The binding site on the protein Methyltransferase small posed a mixed chemical problem. A binder had to cover an alanine-rich helical surface and neighbouring hydrophobic side chains, while accommodating scattered charges and the polar backbone where a loop runs into a strand. The starting point was a minibinder of 63 residues with two helices.

Target sequence: MTIAFEPMPGAAEEAASLVALLECLRQQSYAFTTISPASHALVNSRPGNQTARDIRGVFGWSRPFAPDVVGEALFALMGRAGALEQDGHLWRSRFRVSSLAGQLFLHSAFPTTQGDAIFFGPDTYRFARAIERHLTRARVRVYRAVDIGSGSGAGAIMLAQRLPQAEVYGVDINDQALALAAINGIAAGLFNLHWLHSDLLQALDGEFDLIISNPPFLVDAAGRAYRHGGGPLGAELSLNIVDTALARLAPGGSLLLYTGVAVMDGQDLFLREVQARLQDRGWHYEYEEMDPDIFGEELGNPVYAHADRIAAVVLTVQRPG

Starting binder sequence: MKELIKEYKETTKLLLKAAKDLRDYLDENNDKDKEKVEAYMSPITKYYVLLLEIEEKINKKLQ

Nothing was measured: all structures were predicted, and the effect of each substitution was inferred from a computed assessment of the interface. Each mutant was built on, and compared with, the best sequence up to that point, called the working design.

## Mutant 1: Glu38Asn

Glu38Asn, in the binder's second helix, left predicted affinity about level and was not kept. The glutamate had formed a salt bridge with target Arg80 but lay near the like charge of target Glu13. Asparagine hydrogen-bonded to Arg80 instead, so losing an attraction may have offset losing a repulsion.

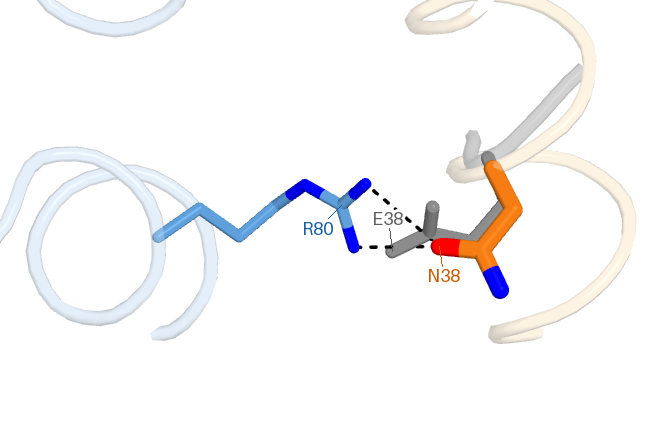
Glu38Asn beside target Arg80, with the old side chain in gray, the new one in orange and the target in blue. These views use one predicted model apiece and draw its polar contacts as dashes; the discussion ignores those that don't recur across predictions.

## Mutant 2: Tyr8Lys

With Tyr8Lys, in the first helix, predicted affinity rose sharply, and this mutant became the working design. Tyrosine had only grazed target Ile186, Phe191 and Leu193. Lysine lay against Phe191 and hydrogen-bonded to the Leu193 backbone, although binder Thr12 and Lys13 lost contact with Phe191. Lysine probably suited this spot because its flexible carbon chain can follow an aromatic ring while its amine reaches a backbone carbonyl.

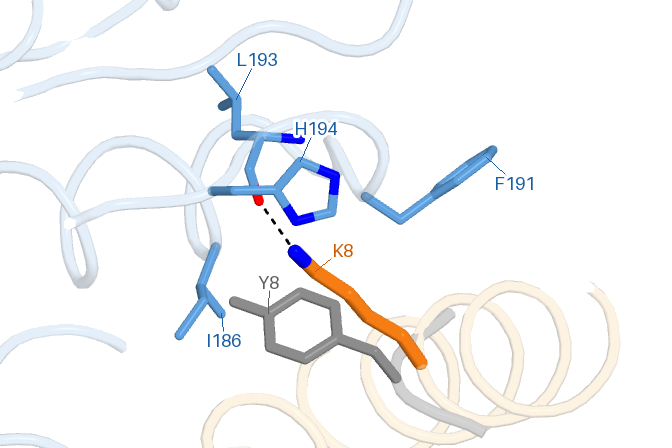
Tyr8Lys with target Ile186, Phe191, Leu193 and His194.

## Mutant 3: Leu52Phe

Leu52Phe, in the second helix, was predicted to be tolerated, without benefit. Leucine had brushed target Phe5, whereas phenylalanine rested on target Ile3, and elsewhere binder Lys32 gained a salt bridge to target Glu72. These added contacts did not explain the flat result. Leucine stayed.

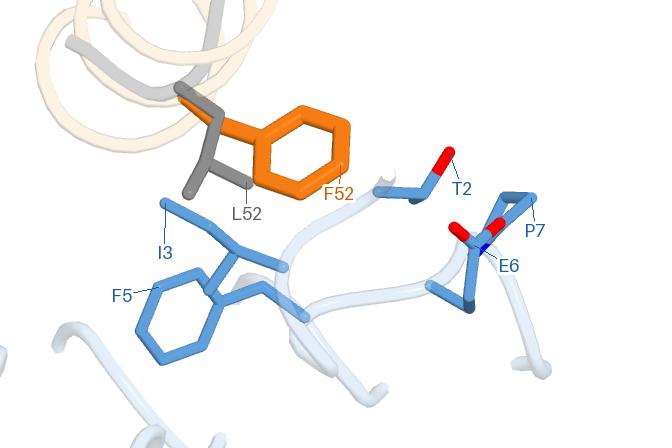
Leu52Phe near the target's N-terminal residues, including Ile3 and Phe5.

## Mutant 4: Asp24Thr

The first-helix substitution Asp24Thr underperformed the working design in silico and was dropped. Neither side chain touched the target consistently, but neighbouring binder Arg23 lost its packing and salt bridge with target Glu23 amid other shifts along the helix. The cost may have been indirect, perhaps because beta-branched threonine fits helices poorly.

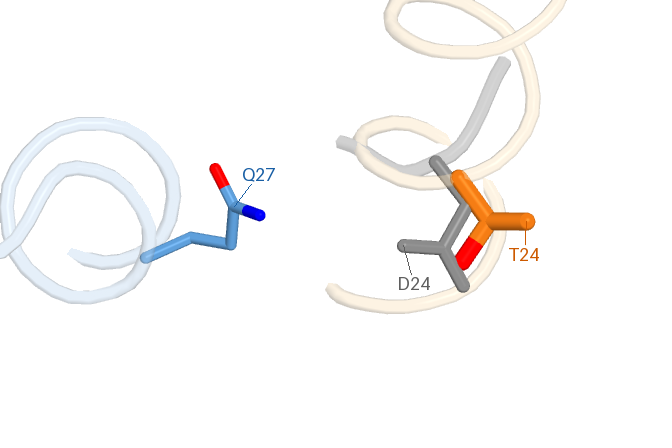
Asp24Thr shown with target Gln27.

## Mutant 5: Met41Thr

Computed binding went down with Met41Thr, in the second helix, so methionine was retained. Its long side chain had covered target Ala16 and Ser17, while threonine touched target Arg80 instead. Threonine was probably too short to fill the space over those small residues, and new contacts elsewhere did not compensate.

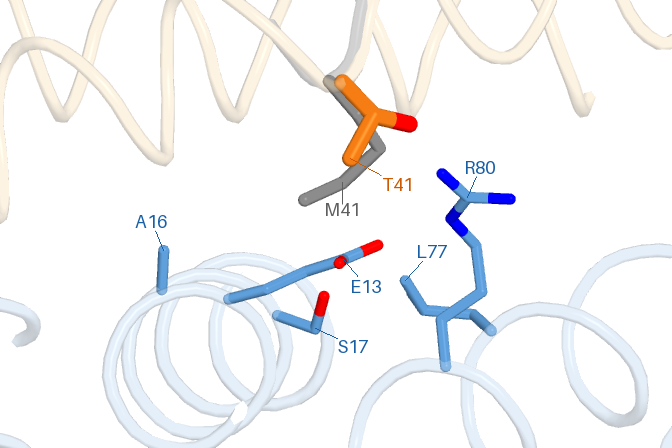
Met41Thr with target Glu13, Ala16, Ser17, Leu77 and Arg80.

## Mutant 6: Arg23Lys and Val37Ile

When Arg23Lys in the first helix was paired with Val37Ile in the second, predicted affinity decreased. Lysine kept contact with target Cys24 and Gln27 and added Gln28, but lost arginine's packing and salt bridge with target Glu23. Isoleucine gave up valine's faint contact with target Arg80. The two effects could not be separated, and neither substitution was kept.

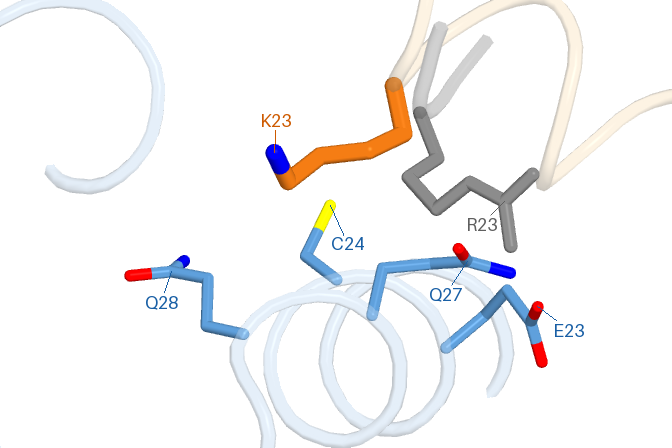
Arg23Lys with target Glu23, Cys24, Gln27 and Gln28.

## Mutant 7: Lys8Tyr and Met41Thr

Lys8Tyr together with Met41Thr was predicted to be severely damaging, and the pair was discarded. Tyrosine lost the hydrogen bond to the target's Leu193 backbone and hardly reached Phe191, while threonine only skimmed target Ser17 and Arg80. The drop exceeded that of Met41Thr alone, consistent with a substantial contribution from binder Lys8.

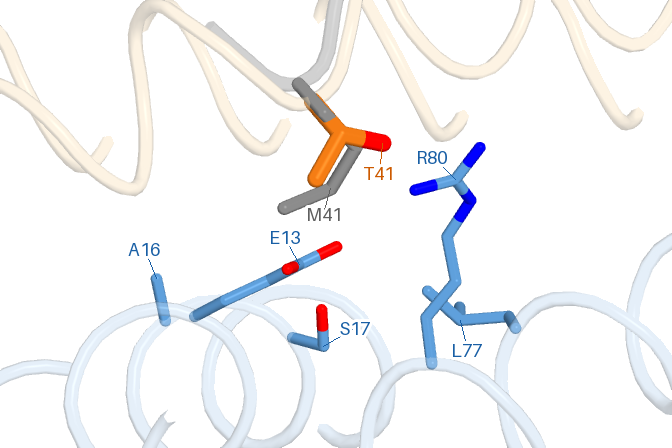
Met41Thr in the double mutant, with target residues including Ala16, Ser17 and Arg80.

## Mutant 8: Arg23Ala and Asn30Gly

Arg23Ala, combined with Asn30Gly in the binder's connecting loop, outperformed the working design in silico, and both were carried forward. Alanine still sat against target Glu23 and Cys24, without the salt bridge. Binder Asp24 gained a hydrogen bond to target Gln27, and binder Thr12 met target Gly189. The loop substitution merely moved a faint contact from target Glu72 to Ala73.

Alanine may have let the helix settle more comfortably, or glycine may have eased the turn, but neither was tested alone. The salt bridge appeared dispensable, at least in this combination.

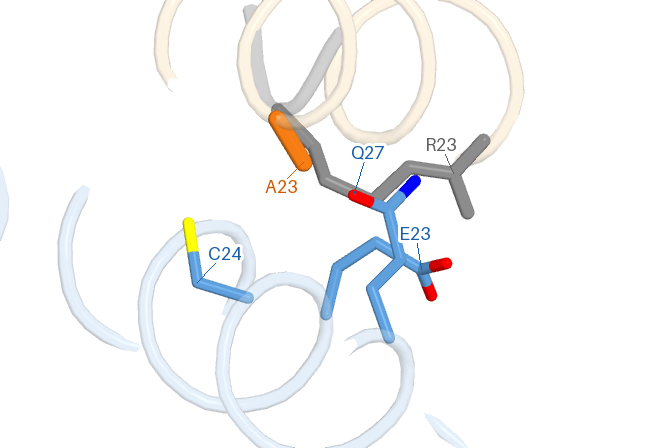
Arg23Ala with target Glu23, Cys24 and Gln27.

## Mutant 9: Asp24Glu and Asn59Arg

Asp24Glu plus Asn59Arg, late in the second helix, made no clear difference to computed binding, and neither was adopted. Glutamate lost the hydrogen bond to target Gln27. Asparagine's marginal contacts gave way to arginine lying on target Leu196, while binder Ile58 and Leu62 met target His194 and Leu196, respectively. A loss and a gain may have cancelled, or both may have mattered little.

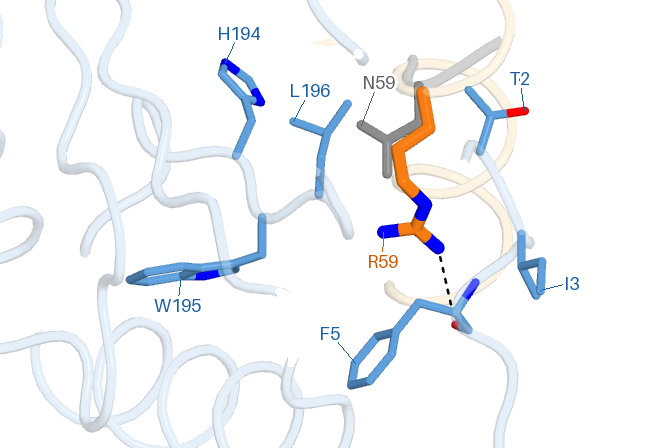
Asn59Arg with target residues including His194, Trp195 and Leu196.

## Mutant 10: Ile44Trp

Predicted affinity held steady with Ile44Trp, in the second helix. Isoleucine had rested on target Ala16, whereas tryptophan spread across target Ala12, Ala15, Ala16, Val19 and Ile186 and hydrogen-bonded to the Ala12 backbone. However, the binder shifted, and its Lys8, Thr12 and Leu15 lost packing contacts as others formed. Making room for the ring may have cost as much as it offered, and isoleucine remained.

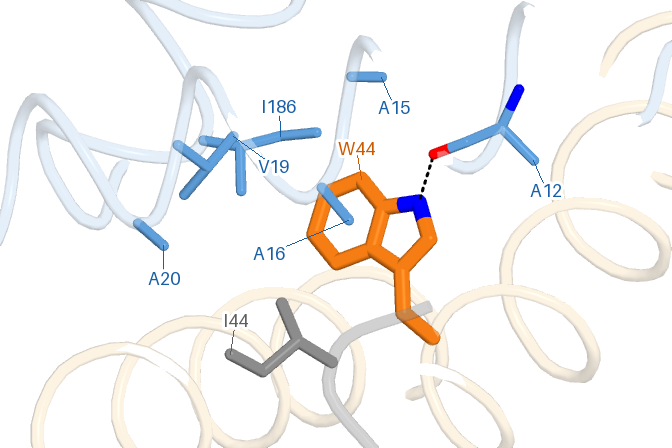
Ile44Trp with target Ala12, Ala15, Ala16, Val19, Ala20 and Ile186.

## Mutant 11: Leu16Gln and Ala23Ser

The first-helix pair Leu16Gln and Ala23Ser was predicted to be tolerated but brought no advantage, so it was set aside. Glutamine replaced leucine's packing against target Ala187 with a hydrogen bond to that residue's backbone. Serine preserved alanine's contacts and hydrogen-bonded to target Gln27. The new bonds may only have repaid the cost of taking polar groups out of water.

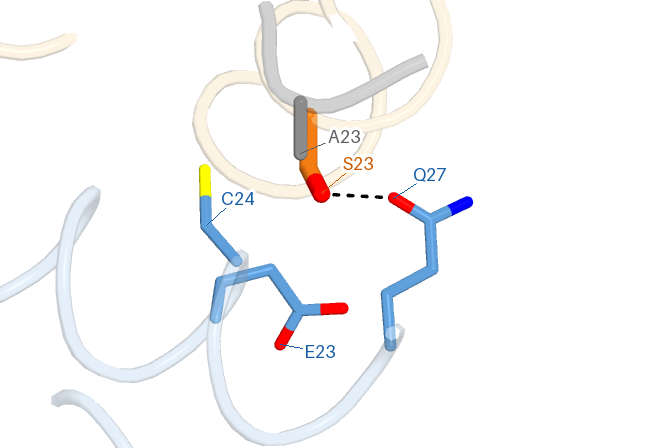
Ala23Ser with target Glu23, Cys24 and Gln27.

## Mutant 12: Asp31Tyr

Asp31Tyr, in the loop, roughly matched the working design in silico and was not retained. Aspartate had touched target Ala73 close to the negative charge of target Glu72. Tyrosine removed that repulsion and lay across target Glu72, Ala73 and Ala76, so the level outcome suggested that this edge contributed little.

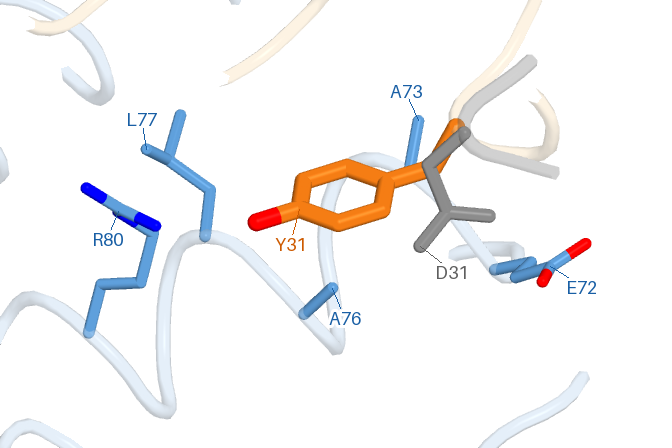
Asp31Tyr with target residues including Glu72, Ala73 and Ala76.

## Mutant 13: Leu22Phe

After Leu22Phe, in the first helix, computed binding was essentially unchanged. Leucine had scarcely reached target Ala20, while phenylalanine settled against both Ala20 and target Leu77. Binder Thr45 meanwhile lost contact with target Glu13. Extra hydrophobic coverage here was apparently not enough to help, and leucine was kept.

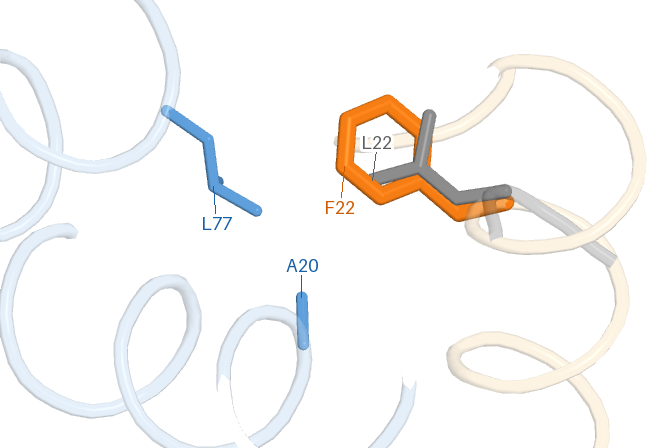
Leu22Phe with target Ala20 and Leu77.

## Mutant 14: Glu38Pro

Glu38Pro neither raised nor lowered predicted affinity appreciably, and the working design stood. Proline removed both the salt bridge with target Arg80 and the repulsion from target Glu13, echoing the trade seen with asparagine. Proline usually disrupts helices, but may have been accommodated because this position lies early in the second helix.

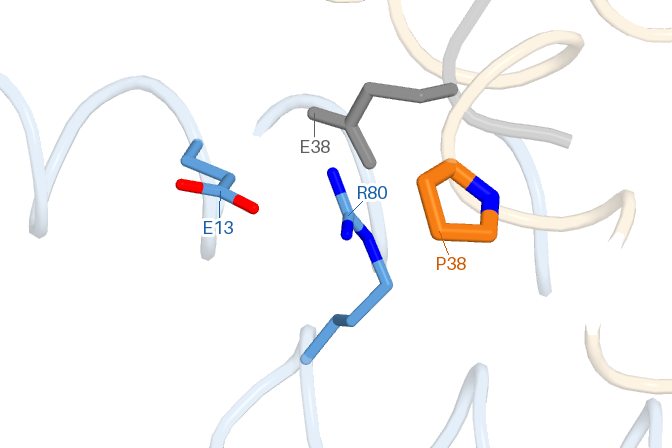
Glu38Pro with target Glu13 and Arg80.

## Mutant 15: Lys8Tyr and Tyr48Phe

With Lys8Tyr and the second-helix substitution Tyr48Phe, predicted affinity fell, and the pair was rejected. Binder position 8 lost its hydrogen bonds to the backbone of target Phe191 and Leu193. Phenylalanine at 48 kept contact with target Phe5, Ala15 and Ile186, exchanging Ala12 for Ala16, Val19 and Ile183. Earlier mutants made the missing lysine the likelier cause, although Tyr48Phe was never tested alone.

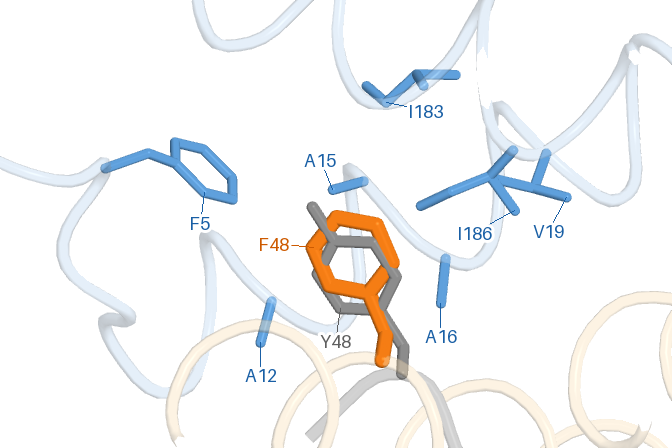
Tyr48Phe with target residues including Phe5, Ala15, Ile183 and Ile186.

## The resulting design

The best design overall was mutant 8, carrying Tyr8Lys, Arg23Ala and Asn30Gly. It far outperformed the start in silico, and its interface was predicted with confidence.

Final binder sequence: MKELIKEKKETTKLLLKAAKDLADYLDENGDKDKEKVEAYMSPITKYYVLLLEIEEKINKKLQ

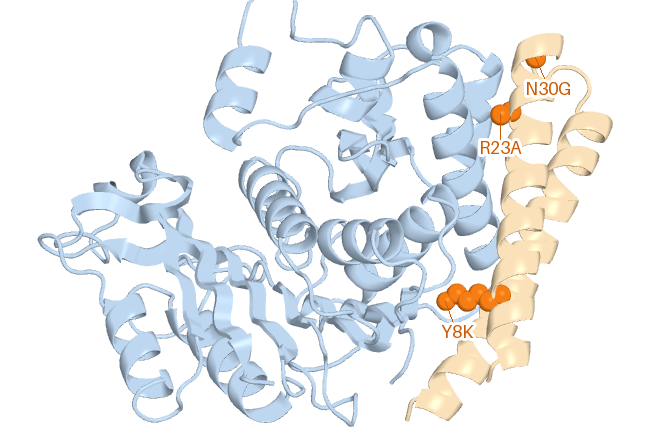
The final complex, with the target in pale blue, the binder in pale orange and the side chains that differ from the start as orange spheres.

## What the target wants

The predictions most clearly favored lysine over tyrosine at binder position 8, where it lay along target Phe191 and donated hydrogen bonds to the backbone. They also favored long, nonpolar methionine over threonine at 41, covering target Ala16 and Ser17. Hydrophobic contacts came from binder Leu15, Ile44, Tyr48 and Leu51 around target Ala16, Val19 and Ile186, though their individual importance was not established. Small residues at binder positions 23 and 30 were favored as a pair.

The predictions argued against threonine at binder position 24 and against Arg23Lys combined with Val37Ile. Larger aromatic side chains at 22, 31, 44 or 52 added contacts without increasing predicted affinity, and position 38 did not need its charge. On this surface, the models favored a well-placed backbone hydrogen bond and side chains of suitable reach over added bulk.